Student: The target is the acetolactate synthase 2 small subunit from Gammaproteobacteria: MMHTLAITVQQRPEVLERVLRVTRHRGFTVTNMQMRLLDDASMALDMQVQAERAIELLSNQLDKLIDVTHCEVLTQASAKQRAHA

The starting nanobody, numbered sequentially, is: QVQLQESGGGLVQAGGSLRLSCAASGYTVSDHHHAWYRQAPGKEREFVAAIYSKGSTNYADSVKGRFTISRDNAKNTVYLQMNSLKPEDTAVYYCAARDPSNTDGYSYWGQGTQVTVSS

In silico complex, binder last:
Amino acid sequence: MMHTLAITVQQRPEVLERVLRVTRHRGFTVTNMQMRLLDDASMALDMQVQAERAIELLSNQLDKLIDVTHCEVLTQASAKQRAHA
Amino acid sequence: QVQLQESGGGLVQAGGSLRLSCAASGYTVSDHHHAWYRQAPGKEREFVAAIYSKGSTNYADSVKGRFTISRDNAKNTVYLQMNSLKPEDTAVYYCAARDPSNTDGYSYWGQGTQVTVSS
Repeated sequence: MMHTLAITVQQRPEVLERVLRVTRHRGFTVTNMQMRLLDDASMALDMQVQAERAIELLSNQLDKLIDVTHCEVLTQASAKQRAHA
Repeated sequence: QVQLQESGGGLVQAGGSLRLSCAASGYTVSDHHHAWYRQAPGKEREFVAAIYSKGSTNYADSVKGRFTISRDNAKNTVYLQMNSLKPEDTAVYYCAARDPSNTDGYSYWGQGTQVTVSS
């Protein structure tokens, strides 16, 4: 099953590595990722993942990270629209 | 209707301190990200500090260690404590708010408050 997460993180050293480490440890494979810097010292991260388990196992864990300010599971339509923007 | 009202600006000598307040109405401050921006004449508006809905904070490098953003949820107010002020901090300071899911920028802005730091 393929899912896309819209994640906003604080711009801190190692925050991207921490997100990726949690993703790997939860058994999800990253298949695509886009990142952009926002002007309020945060980053928007669109991460596409694949696994045979419920996406909430990943999204709930990411939302517990102190540096993650928002985490949302996108529908396929919303994910496709954001990829072309 | 969402409104943000800044107060606390003024004239201060270098090395001094000011505290800016941003009173919010029409929403609960803990549900949004808040930021202070500033704009000096002839320059682009620049980010100063943010407090995110979960309570964590971030700062521009130029103000780290001198400025502190905070909020009082009971008063529905966001603050910027500015210490060790320098002439380069002279600007109009704006309070802004955005929904955490909105990555297009800040949707709500105050009118701004002038801070002038003299040598």

Tutor: All structures and binding effects here come from computational prediction, not laboratory measurement.

Student: Would changing the binder's arginine 98 to leucine and proline 100 to aspartate help or hurt? Arg98 forms a salt bridge with target Asp40 and a hydrogen bond with Ser42; Pro100 rests against target His70.

Tutor: Hurt badly, the prediction says. No reliable pose emerges, but removing a positive charge and adding a negative one probably suits the acidic Asp40 poorly.

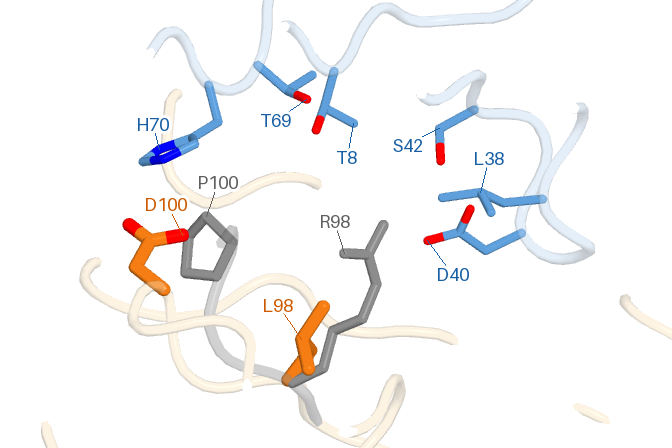
Arginine 98 to leucine and proline 100 to aspartate, overlaid on the earlier pose near target Asp40 and His70, with old side chains gray, new ones orange and target residues blue. Each close-up shows one of several predicted models, with close polar atoms joined by dashes; the text goes by what most predictions agree on, which may be fewer bonds.

Student: Do serine 101 to phenylalanine and tyrosine 106 to lysine make the binder stick better? Ser101 touches target His70, while Tyr106 lies against target Asp40 and hydrogen-bonds to it.

Tutor: No, predicted binding is much worse, with no dependable pose. Losing the tyrosine's contacts may matter, though either mutation could be responsible.

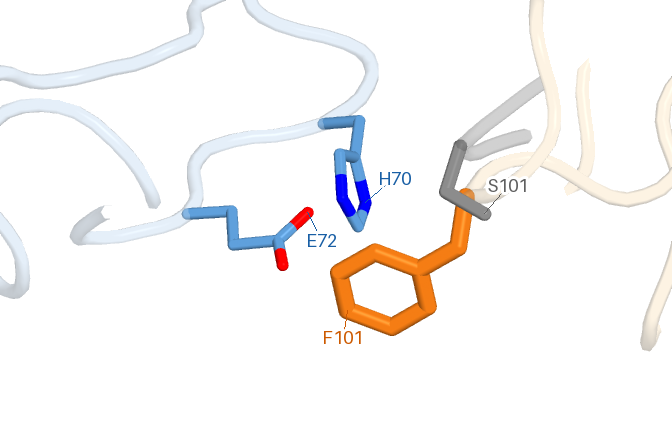
Serine 101 to phenylalanine, overlaid on the earlier pose near target His70 and Glu72.

Student: Could alanine 50 to valine and serine 56 to phenylalanine cost some grip? Ala50 grazes target Asp40, and Ser56 hydrogen-bonds to target Gln10.

Tutor: No, the modelled grip stays about as before, so the starting design remains the current lead. Val50 meets target Asp40 and Phe56 meets target Ile66, but hydrogen bonds to target Gln10 and Ala41 disappear, perhaps cancelling the added packing.

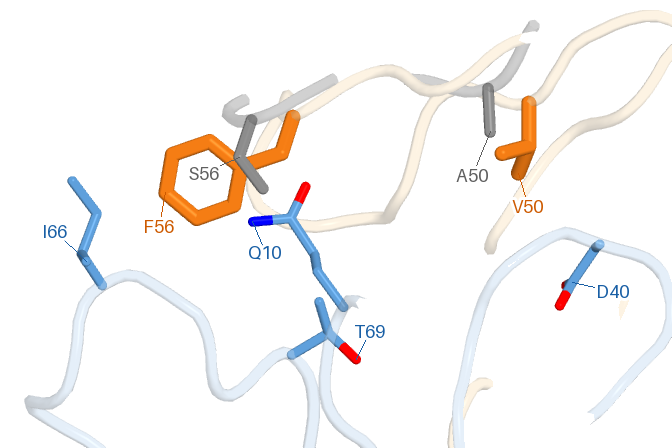
Alanine 50 to valine and serine 56 to phenylalanine, with target Gln10, Asp40 and Ile66.

Student: Could tyrosine 52 to histidine and proline 100 to glutamine give a tighter hold? Tyr52 contacts target Gln10, Ser42 and Thr69 and hydrogen-bonds to the backbone of Asp40 and Ala41. Pro100 touches target His70.

Tutor: No, a looser hold is expected, and the pose is uncertain. Histidine may fill the space less well, or the loop may miss proline's rigidity.

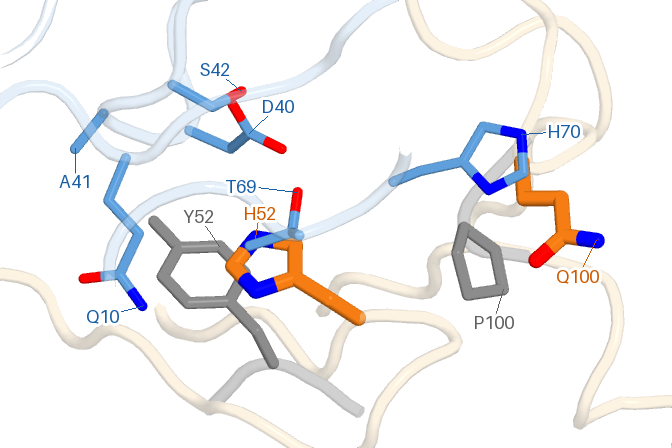
Tyrosine 52 to histidine and proline 100 to glutamine, with target Ser42, Thr69 and His70.

Student: If serine 101 to aspartate and tyrosine 106 to histidine were the only differences, would binding remain the same? The old residues contact target His70 and Asp40, respectively.

Tutor: No, predicted binding falls sharply, without a trustworthy pose. Aspartate might repel target Glu72, and histidine may not reproduce tyrosine's longer reach.

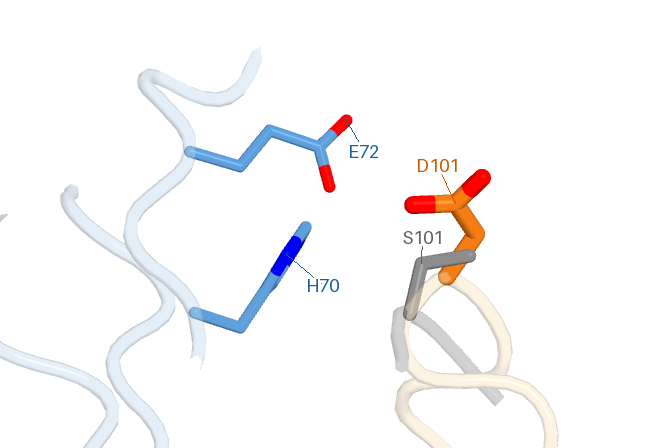
Serine 101 to aspartate, with target His70 and Glu72.

Student: Characterise the outcome of serine 56 to aspartate and tyrosine 106 to glycine, which replace hydrogen-bond partners of target Gln10 and Asp40.

Tutor: Severely impaired binding is predicted, again with no clear pose. Three different replacements of Tyr106 now accompany large losses, suggesting that it matters, although no step isolates it.

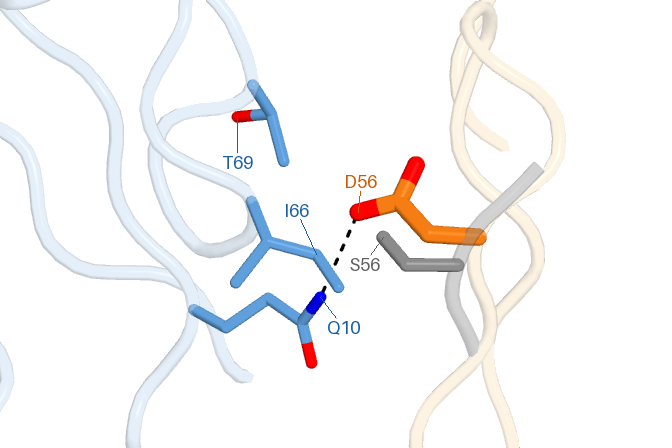
Serine 56 to aspartate, with target Gln10, Ile66 and Thr69.

Student: Would tyrosine 52 to phenylalanine and aspartate 104 to serine help or hurt? Tyr52 bonds to the target backbone at Asp40 and Ala41; Asp104 has no stable contact.

Tutor: They help in the prediction, and this becomes the current lead. Phe52 gives up those bonds but sits against target Thr8, Asp40, Ser42 and Thr69, while Ser104 brushes target Arg36. Binder His33 and Asn58 gain hydrogen bonds to target Thr8 and Gln10, as binder Ser56 and Thr103 lose theirs. The ring may settle better, or shedding negative charge may suit this acidic surface.

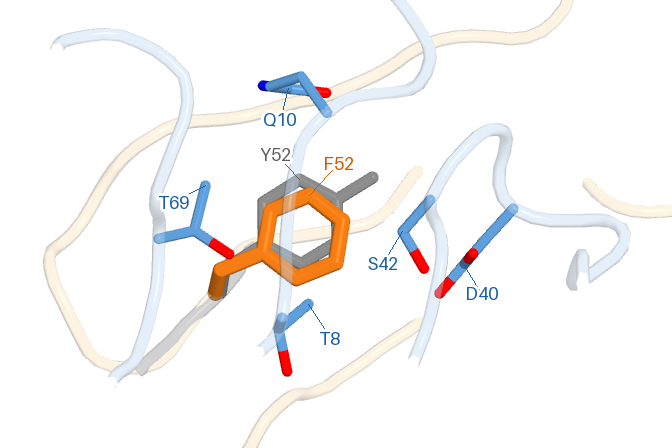
Tyrosine 52 to phenylalanine, with the old binder overlaid on the new pose near target Thr8, Asp40, Ser42 and Thr69.

Student: Do histidine 33 to alanine and serine 53 to phenylalanine make it stick better? His33 hydrogen-bonds to target Thr8 and touches His70, to which binder Ser53 hydrogen-bonds.

Tutor: No, computed binding is far worse, and the pose is unresolved. Neither new side chain can hydrogen-bond, and phenylalanine may crowd the site.

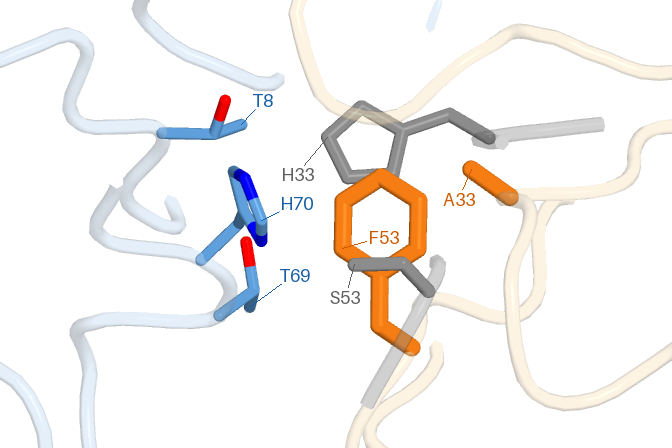
Histidine 33 to alanine and serine 53 to phenylalanine, with target Thr8 and His70.

Student: Could serine 101 to arginine and threonine 103 to valine cost some grip? Their backbones currently bond to target Arg82 and Arg36, respectively, and Thr103 touches target Ala44.

Tutor: No, the predicted grip tightens, and both carry forward. Arg101 keeps the backbone bond and lies along target Glu72 and Leu74; Val103 meets target Ala44 and Asp46. A long, positive side chain plausibly suits that glutamate and leucine, while valine may suit the nonpolar alanine.

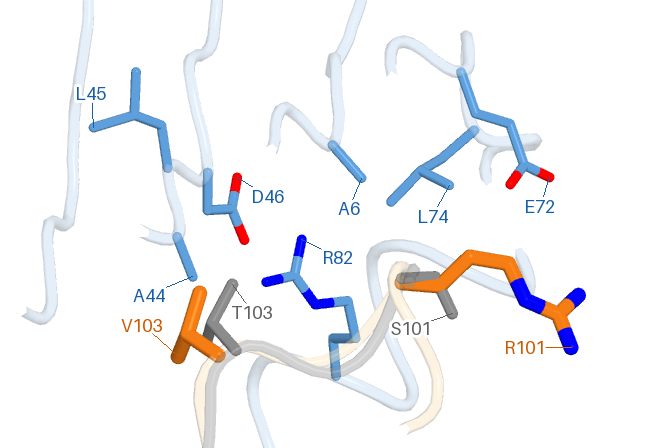
Serine 101 to arginine and threonine 103 to valine, with target Ala44, Asp46, Glu72 and Leu74.

Student: Could arginine 98 to leucine and valine 103 to isoleucine tighten the hold? Arg98 engages target Leu38, Asp40 and Ser42; Val103 touches target Ala44 and Asp46.

Tutor: No, the modelled hold is looser. Leu98 only skims target Leu38. Ile103 spreads across target Gln34, Met35, Arg36, Ala44 and Arg82, but that apparently cannot replace the salt bridge and hydrogen bond.

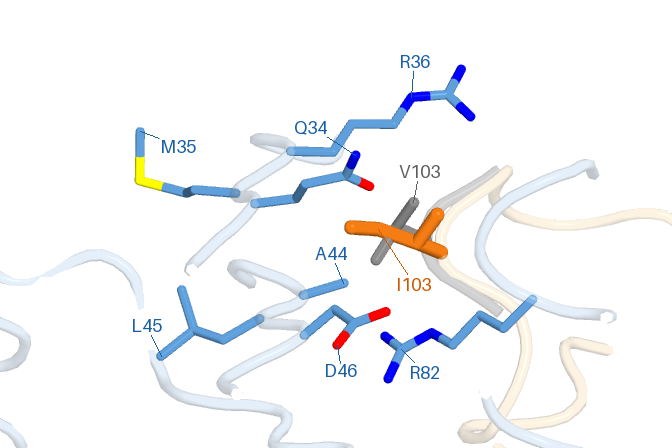
Valine 103 to isoleucine, with target Gln34, Arg36, Ala44 and Arg82.

Student: With only aspartate 31 to serine and threonine 57 to isoleucine, would binding remain the same? Asp31 has no lasting contact, and Thr57 scarcely reaches target Gln10.

Tutor: No, it is predicted to increase, making this the current lead. Ser31 and Ile57 engage the target no more than their predecessors, so the contacts don't explain the gain.

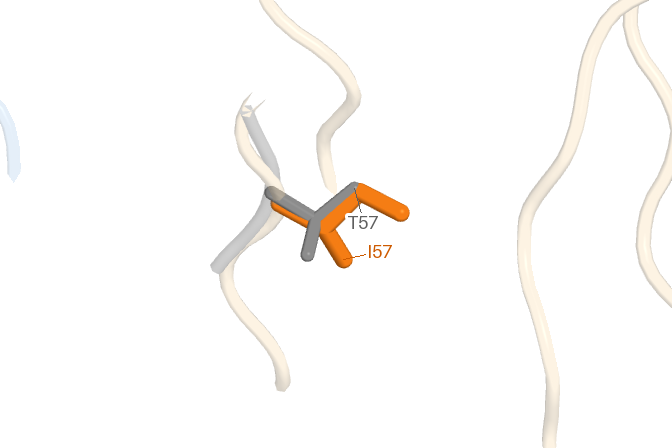
Threonine 57 to isoleucine, with no target residue close enough to draw.

Student: Characterise lysine 54 to histidine with asparagine 58 to serine. Lys54 makes a salt bridge with target Asp63, bonds to the backbone there and at Val68, and touches Thr69. Asn58 bonds to target Gln10 and the backbone of Asp40 and Ala41.

Tutor: Impaired binding, by prediction. His54 engages target Thr69 and His70, and Ser58 keeps only the Asp40 bond. The shorter side chains probably cannot reach all the old partners, and histidine is mostly uncharged.

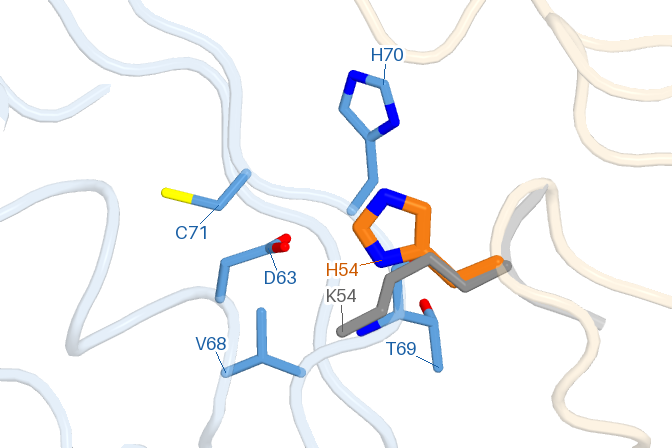
Lysine 54 to histidine, with target Asp63, Val68, Thr69 and His70.

Student: Would histidine 32 to arginine and arginine 101 to serine help or hurt? His32 has no consistent contact; Arg101 leans on target Glu72 and Leu74.

Tutor: They are expected to hurt greatly. Arg32 finds no steady partner, Ser101 retains just the backbone bond to target Arg82, and binder His33 loses target Thr8 and His70. Besides the lost packing at 101, Arg32 may disturb its neighbour.

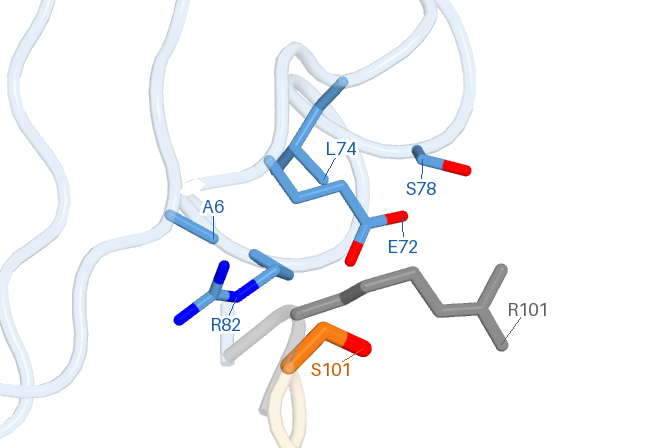
Arginine 101 to serine, with target Glu72, Leu74 and Arg82.

Student: Do arginine 98 to valine and asparagine 102 to glutamine improve sticking? Arg98 holds target Leu38, Asp40 and Ser42, and Asn102 touches target Arg82.

Tutor: No, predicted binding is much worse. Gln102 makes a backbone bond to Arg82, but Val98 has no stable contact. Losing the arginine again seems the likelier cause.

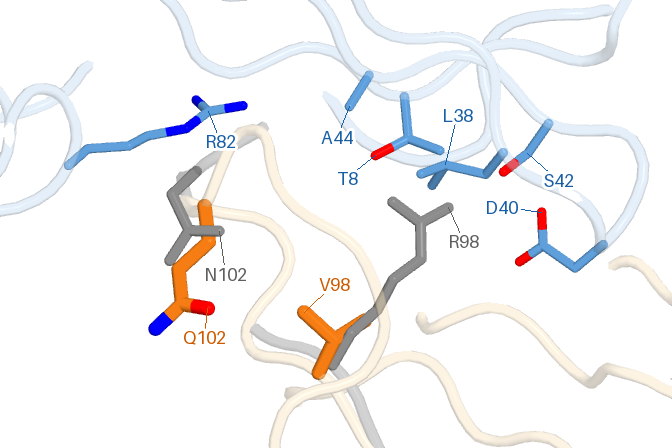
Arginine 98 to valine and asparagine 102 to glutamine, with target Asp40, Ser42 and Arg82.

Student: Could phenylalanine 52 to lysine and tyrosine 106 to arginine cost some grip? Both rings contact target Asp40, and Phe52 also meets target Ser42 and Thr69.

Tutor: Yes, the computed grip loosens drastically, leaving no convincing pose. Positive charge apparently cannot stand in for these rings, even beside an aspartate.

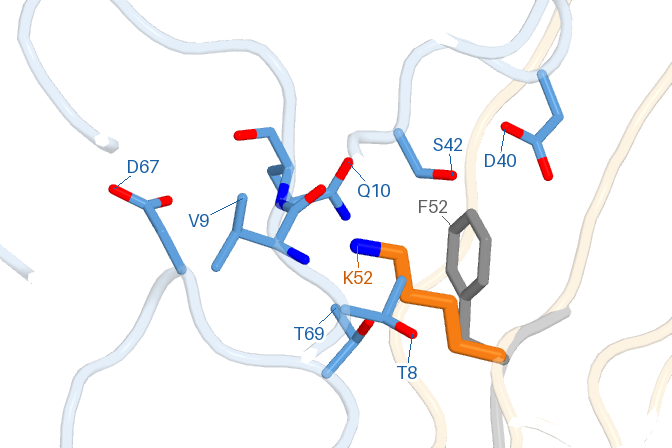
Phenylalanine 52 to lysine, overlaid on the earlier pose near target Asp40, Ser42 and Thr69.

Student: Could histidine 33 to leucine and serine 104 to glutamine give a tighter hold? His33 engages target Thr8 and His70; Ser104 grazes target Arg36.

Tutor: No, a looser hold is predicted. Gln104 gains a hydrogen bond to Arg36, but Leu33 hardly reaches Thr8, suggesting that histidine's contacts are worth more.

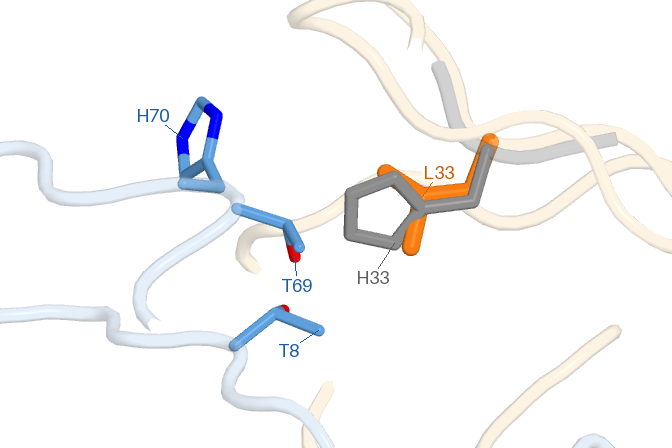
Histidine 33 to leucine, with target Thr8, Thr69 and His70.

Student: Which design comes out best overall?

Tutor: The current lead, carrying the new Ser31, Phe52, Ile57, Arg101, Val103 and Ser104. It has a confidently modelled interface and is predicted to bind far better than the start: QVQLQESGGGLVQAGGSLRLSCAASGYTVSSHHHAWYRQAPGKEREFVAAIFSKGSINYADSVKGRFTISRDNAKNTVYLQMNSLKPEDTAVYYCAARDPRNVSGYSYWGQGTQVTVSS

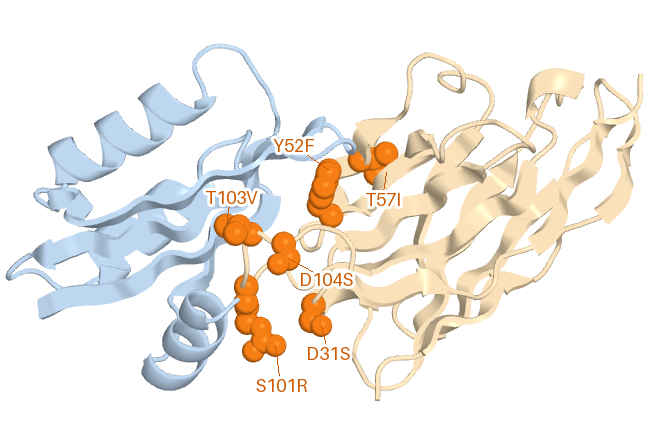
The whole final complex, with the target pale blue, the binder pale orange and side chains that differ from the start as orange spheres.

Student: What does this target want from a binder?

Tutor: Mutations come in pairs here, so individual roles are inferred. The predictions favor long, positive side chains at specific places: Arg98 at target Asp40, Lys54 at target Asp63, and Arg101 along target Glu72 and Leu74. They favor the rings of Phe52 and Tyr106 around target Asp40, a compact nonpolar Val103 at target Ala44, and hydrogen bonds from His33, Ser53 and Asn58 to target Thr8, His70 and Gln10, respectively. They argue against shortening those positive residues, trading the rings for charges, or making binder positions 33 and 53 nonpolar.